# Reshaping a minibinder against a DUF1905 domain

The binder covered an aromatic-rich face of a DUF1905 domain-containing protein from Pseudomonadota. Strands bearing tryptophans and phenylalanines formed most of this surface, bordered by loops and a short stretch of helix.

Target sequence: MRASIASSGTQSVYRFRAKLWRWSAGKTAWYFITLPAKVSREVRLVDAGPRRTGFGSLRVEVTLGSSTWQTSIFPSAPLKAYLLPVKAQVRKKEGLLEGRQMNVQLVVRRGG

The starting design, a helical minibinder of 67 residues: QRDMMGFSPEQRAVIAEVLEWAVANGAGKIDEARRLLERRLRRMPSASPSAKRAMRAFVDAPLENLQ

In silico complex, binder last:
């Protein structure tokens, strides 16, 4: 099931609930949200074209609570899903805690 | 041996090195952090091309949004 689409022709908008989780190695910890399987499949279809950035990630606009920012999501083959990093500034501002469900909106542009 | 992302300990160590370097050197040095990753990947014959693509994809978002 894809998220609702709210734009005329060049964007896809996804709304879902997801949990924050932590990945660490060495001295550094990073926090991620895993996109639900259905949303990840739909986003993957949008990601299939030449619109990839950097090392294969996809630029998105994210809204969590009162925060809206531009970031990238990246595919994870083992998880069969996309991952969304959540920077410390957003985690602090929104009071985000590991394991807590939160409402996420993603906007993905399909080509212009 | 592998984490939930499917990375081996060697792969995790390289990712950590690149990300820690990027944090220490800041957003103005993101291209240098990517070049560091590429240097380490060239010296990593144990990782398949698909594993290297996954490592690149994994670091890209944090590098663009340094936390």
């Amino acid at each position: 099931m894809r998220a609702s689409i709210a734009s005329s022709g060049t964007q896809s908008v996804y709304r879902f609930r997801a949990k924050l989780w932590r990945w660490s190695a060495g001295k550094t910890a990073w926090y991620f949200i895993t996109l639900p399987a259905k949303v990840s499949r739909e986003v993957r279809l949008v990601d299939a074209g030449p619109r990839r950035t950097g090392f294969g990630s996809l630029r998105v606009e994210v809204t969590l609570g009162s925060s809206t920012w531009q970031t990238s999501i990246f595919p994870s083959a083992p998880l069969k899903a996309y991952l969304l990093p959540v920077k410390a500034q957003v985690r602090k501002k929104e009071g985000l805690l590991e394991g807590r469900q939160m409402n996420v909106q993603l906007v993905v542009r399909r080509g212009g | 041996q592998r984490d939930m992302m499917g990375f081996s300990p060697e792969q995790r160590a390289v990712i950590a090195e690149v990300l820690e370097w990027a944090v220490a050197n800041g957003a103005g040095k993101i291209d240098e952090a990517r070049r560091l990753l590429e240097r380490r990947l060239r010296r990593m014959p144990s990782a398949s091309p698909s594993a290297k693509r996954a490592m690149r994809a994994f670091v890209d978002a944090p590098l663009e949004n340094l936390q």

Nothing here was measured: every structure and every effect on binding was a computational prediction. Each step was built on, and compared with, the working design, meaning the best one up to that point.

## Step 1: E20→H and R56→F

In the binder's first helix, E20 lay against target K27 and hydrogen-bonded to its backbone and to target T28. R56, in the third helix, rested on target F55.

In predicted binding, E20→H with R56→F was a setback, and the pair was dropped. The variant could not be placed reliably on the target. Losing the glutamate's hydrogen bonds may have mattered, but the two effects could not be separated.

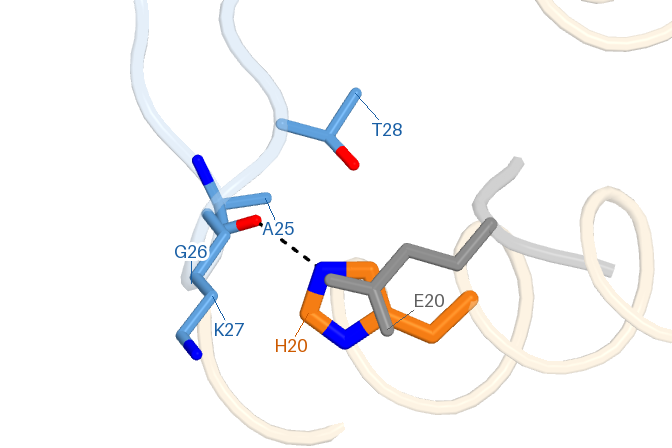
E20→H beside target A25, G26, K27 and T28, with the old side chain gray, the new one orange and target residues blue. Throughout, dashed lines are the polar contacts of just the one model drawn; the text follows the consensus of the predictions, so the two can differ.

## Step 2: L19→V

Binder L19, in the first helix, leaned on target W30. Grafting L19→V onto the working design left its modelled grip about the same. Valine still reached W30, perhaps enough in this setting, although binder V23 lost touch with that ring. Leucine stayed.

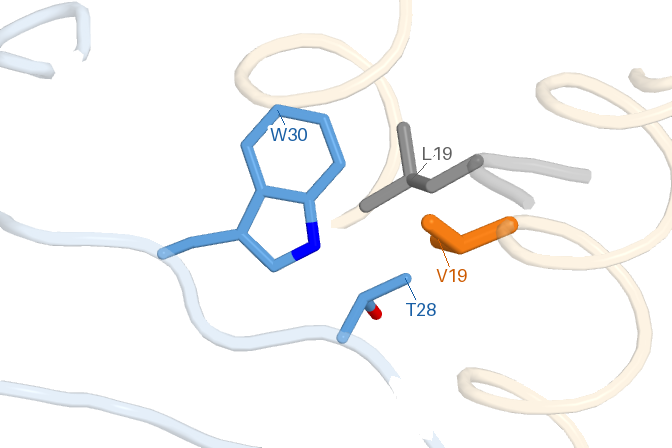
L19→V beside target T28 and W30.

## Step 3: M4→P

M4, in the binder's N-terminal loop, sat against target W21. The M4→P variant was predicted to bind tighter and became the working design. Proline kept the same partner, so that contact did not explain the gain. Its ring restricts the backbone and may have steadied the loop.

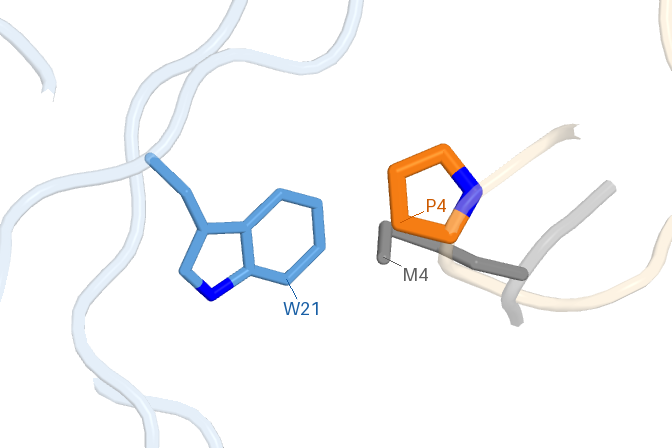
M4→P beside target W21.

## Step 4: M5→T and F58→L

The binder's loop residue M5 nestled among target W21, L79 and L83, while F58, in the third helix, met target W23, F32 and L83.

Carrying M5→T and F58→L, the binder formed a weaker predicted interaction, and neither was kept. Threonine only grazed target S76, P78, L79 and L83; leucine held target W23 and F32 but traded L83 for F74. Both smaller side chains probably filled this hydrophobic patch less well.

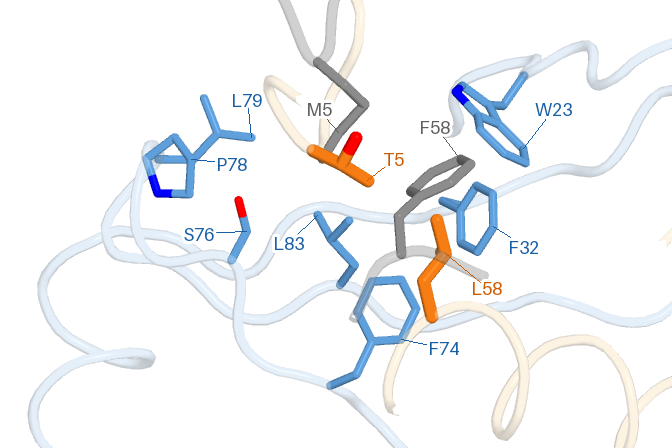
M5→T and F58→L among target W23, F32, F74, S76, P78, L79 and L83.

## Step 5: F58→Q and E64→L

Binder F58 lay on target W23, F32 and L83, and E64, farther along the third helix, touched target F74. For computed binding, F58→Q with E64→L was a large loss, and the pair was discarded. No dependable bound arrangement emerged. A polar amide would plausibly be a poor replacement for a ring among hydrophobic neighbours, though the leucine may have contributed.

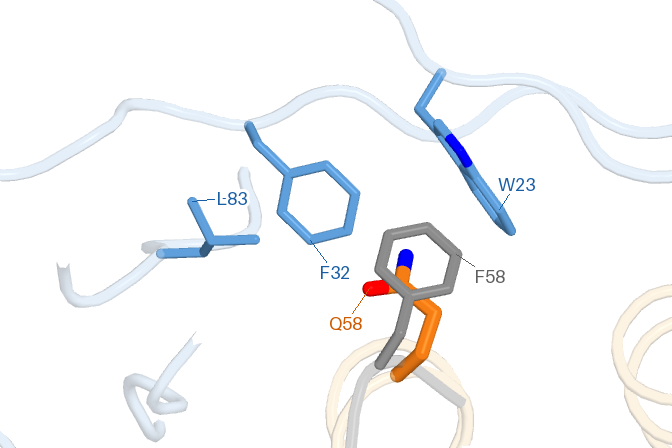
F58→Q beside target W23, F32 and L83.

## Step 6: A61→F and E64→W

In the binder's third helix, A61 tucked against target F74 and P85, and E64 also met F74. Introducing A61→F and E64→W greatly loosened the predicted grip, so the working design stood. The binder's position became uncertain. A phenyl ring where a methyl group had fitted may have held the helix off the target.

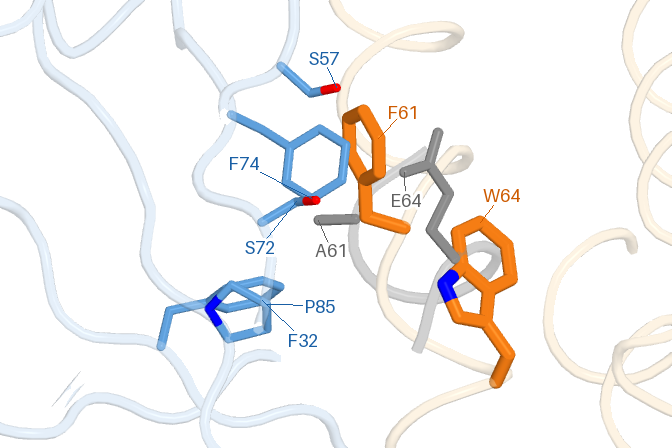
A61→F and E64→W, laid onto the earlier design's pose, near target F32, S57, S72, F74 and P85.

## Step 7: R12→Q and F58→N

R12, in the binder's first helix, lay along target W23 and hydrogen-bonded to the backbone of target S24. Binder F58 shared W23 and also met target F32 and L83.

The variant with R12→Q and F58→N was expected to bind far more weakly and was set aside. It had no trustworthy docking, but shortening both side chains could have uncovered W23 from two directions.

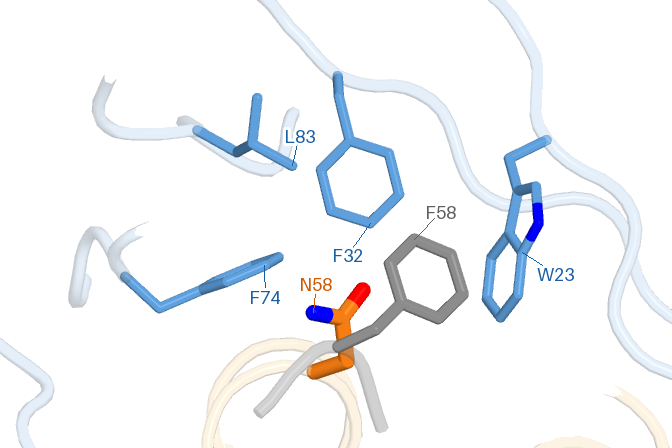
F58→N among target W23, F32, F74 and L83.

## Step 8: D3→M and A61→W

D3, in the binder's N-terminal loop, hydrogen-bonded to target W23, and A61 fitted against target F74 and P85. With D3→M and A61→W, the modelled interaction was far weaker, and both were rejected. The binder found no well-defined seat. Methionine lacks aspartate's hydrogen-bonding oxygens and tryptophan probably crowded position 61; either could account for the loss.

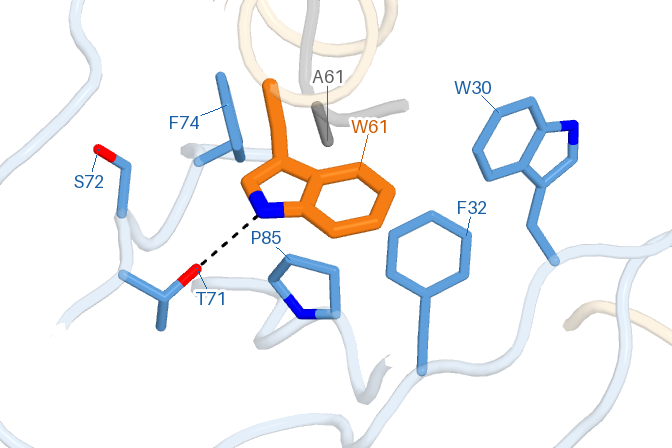
A61→W among target W30, F32, T71, S72, F74 and P85.

## Step 9: E20→D and E64→F

Binder E20 hydrogen-bonded to the backbone of target K27 and touched T28, while binder E64 contacted only target F74. In terms of predicted binding, E20→D with E64→F was a large improvement, and both entered the working design.

Aspartate preserved the backbone hydrogen bond and settled against target G26 and K27. Phenylalanine spread over target T71, S72 and F74, and binder L66 now reached target W30. A ring probably suited the surface around F74 better than a carboxylate had, although the shorter acid may also have fitted its loop more snugly.

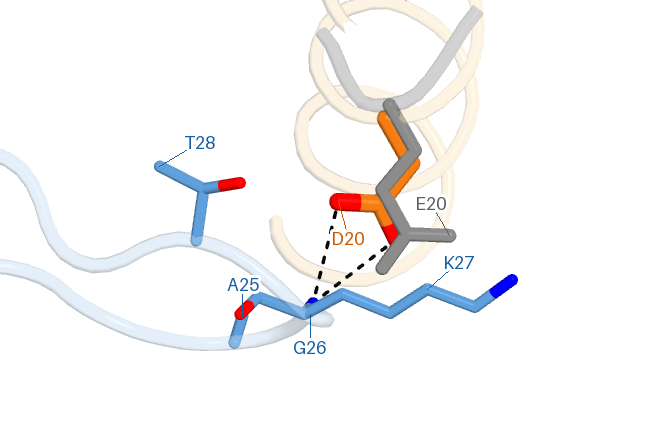
E20→D beside target A25, G26, K27 and T28.

## Step 10: A54→K and F58→M

A54, in the binder's third helix, touched target P78, one turn from where F58 met target W23, F32 and L83. Grafting on A54→K and F58→M sharply weakened the computed grip, and neither was retained. The complex was too uncertain to read contacts from. Lysine may have been too long beside P78, or flexible methionine a poor stand-in for a flat ring.

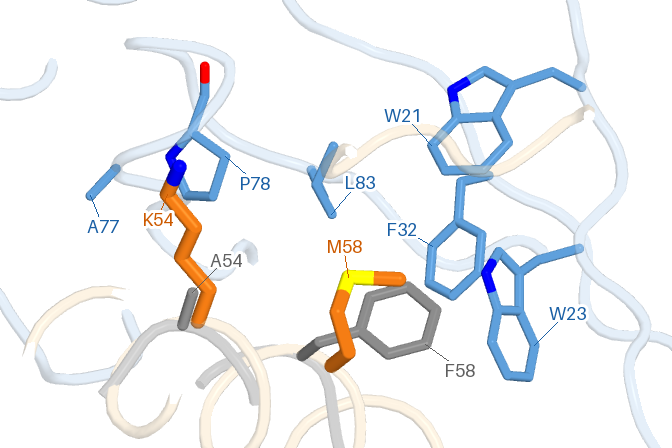
F58→M and A54→K, laid onto the earlier design's pose, near target W21, W23, F32, A77, P78 and L83.

## Step 11: L19→T and L66→I

Binder L19 and L66 approached target W30 from the first and third helices. The variant with L19→T and L66→I was predicted to bind far more weakly, so both leucines stayed.

Threonine still touched W30, but isoleucine made no lasting contact. Elsewhere the binder's loop rearranged its contacts, with M5 leaving target W21, while binder D60 and P62 lost target F74 and F32, respectively. Both new residues branch next to the backbone, which may have disturbed the helices' fit around W30.

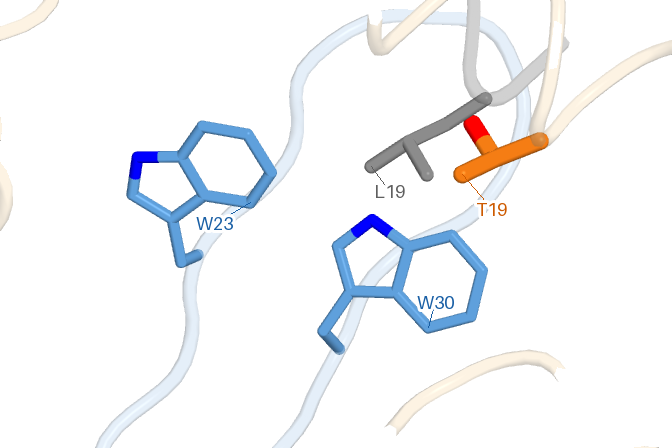
L19→T beside target W23 and W30.

## Step 12: A16→V and A54→V

Binder A16, in the first helix, faced target A25, and A54 faced target P78. Carrying A16→V and A54→V, the binder made a far weaker predicted interaction, and the alanines were kept.

V16 added a contact with target W23, but V54 had no stable partner. Binder M5 lost target L79, and binder F64 lost target S72 and F74. Extra bulk at close approaches may have levered other parts of the interface apart.

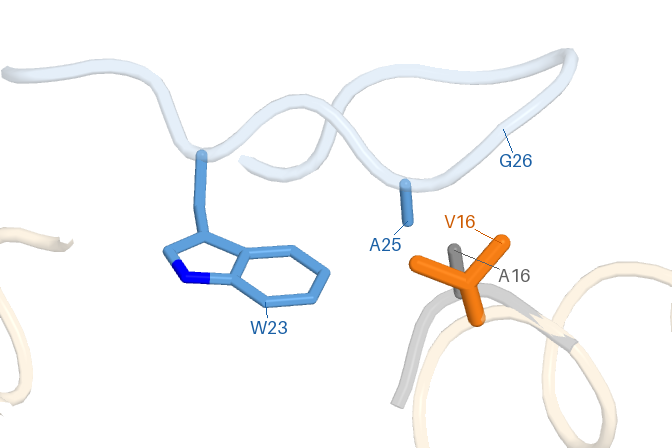
A16→V beside target W23, A25 and G26.

## Step 13: L19→V

Binder L19 still rested on target W30, now in a design containing P4, D20 and F64. In modelled binding, L19→V was a long way behind the working design and was not adopted.

Valine touched target T28 and W30, binder D20 gained a hydrogen bond to T28, and binder F58 reached W30. However, binder V23, D60 and P62 lost target W30, F74 and F32, respectively. The same substitution had been neutral in step 2, which suggested that the newer interface depended more on leucine's reach.

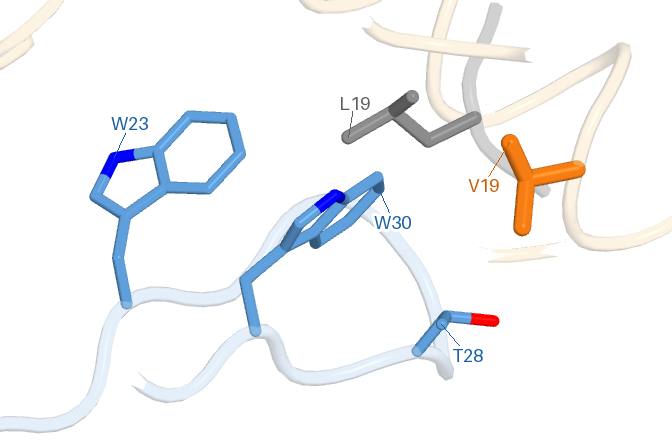
L19→V beside target W23, T28 and W30.

## Step 14: N65→H

N65, near the end of the binder's third helix, lay against target P85. Adding N65→H left the expected grip essentially unchanged. Histidine made the same contact, apparently offering nothing extra, while binder F64 slipped off target T71. Asparagine remained.

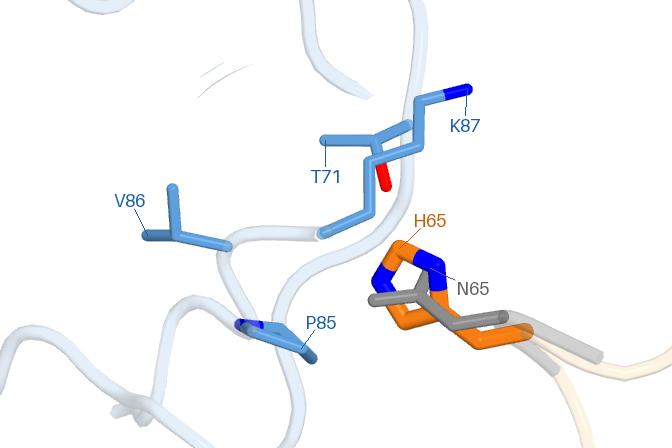
N65→H beside target T71, P85, V86 and K87.

## Step 15: R53→A and A57→S

In the binder's third helix, R53 had no persistent target partner, and A57 touched target F55. The variant with R53→A and A57→S was computed to bind tighter and became the working design.

A53 likewise stayed clear of the target. Serine exchanged the F55 contact for a hydrogen bond to the backbone of target P75, and binder N65 picked up target K87. The small hydroxyl offered a plausible explanation, but an indirect benefit from removing the arginine could not be excluded.

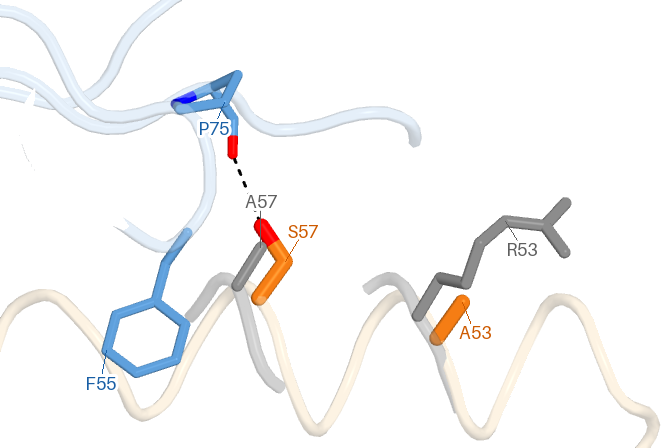
A57→S and R53→A with target F55 and P75.

## Step 16: D3→S and R12→T

Binder D3 hydrogen-bonded to target W23, while R12 covered target W23 and A25 and bonded to the S24 backbone. With D3→S and R12→T, the predicted interaction was far weaker, and the pair was dropped.

Serine merely brushed W23, as threonine did W23 and A25. The binder shifted, its P4 leaving target W21 and its F64 leaving target S72 and F74. The original hydrogen bonds had probably helped to align the whole interface.

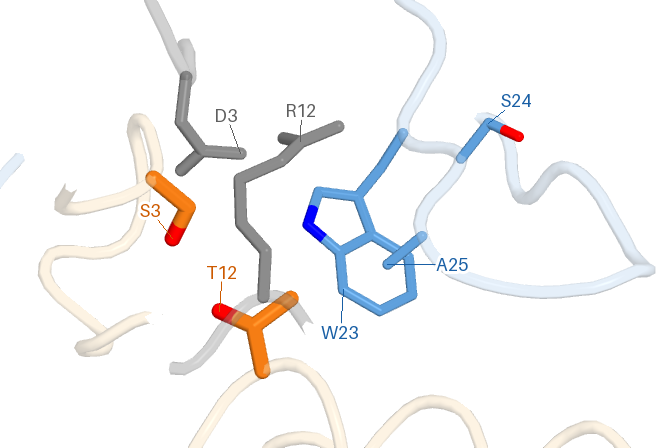
R12→T and D3→S beside target W23, S24 and A25.

## Step 17: D3→S and M5→P

In the binder's loop, D3 bonded to target W23, and M5 reached target W21, P78, L79 and L83. For predicted binding, D3→S with M5→P was a major setback, leaving the working design as it was.

Serine touched W21 in place of the W23 hydrogen bond, and proline kept only W21 and P78. The loop seemed to have lost both a polar anchor and its reach to the target's leucines.

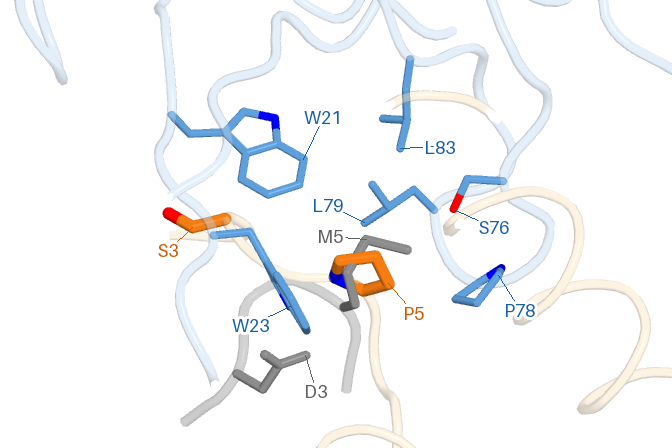
M5→P and D3→S among target W21, W23, S76, P78, L79 and L83.

## The resulting design

The best design overall came from step 15 and carried M4→P, E20→D, R53→A, A57→S and E64→F. It was predicted to bind far better than the start, with a confidently modelled interface.

Final sequence: QRDPMGFSPEQRAVIAEVLDWAVANGAGKIDEARRLLERRLRRMPSASPSAKAAMRSFVDAPLFNLQ

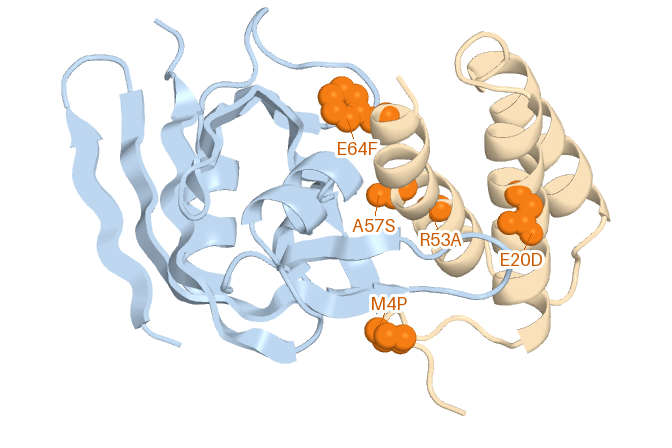
The final complex, with the target pale blue, the binder pale orange and side chains that differ from the start as orange spheres.

## What this target wanted from a binder

The predictions favored hydrophobic cover for the target's aromatic face: binder P4 on W21, M5 reaching L79 and L83, L19 and L66 on W30, F58 among W23, F32 and L83, and F64 on F74. Around these they favored hydrogen bonds, from binder D3 to target W23 and from binder R12, D20 and S57 to the target backbone at S24, K27 and P75, respectively.

They disfavored designs that enlarged the binder's alanines at 16, 54 or 61, removed the ring at 58, or shortened D3, M5 or R12. Those lessons came from paired substitutions, so each was less certain for any single position. Single substitutions supported proline at 4, allowed asparagine or histidine at 65, and made leucine the safer choice at 19, where the predicted tolerance for valine depended on the rest of the interface.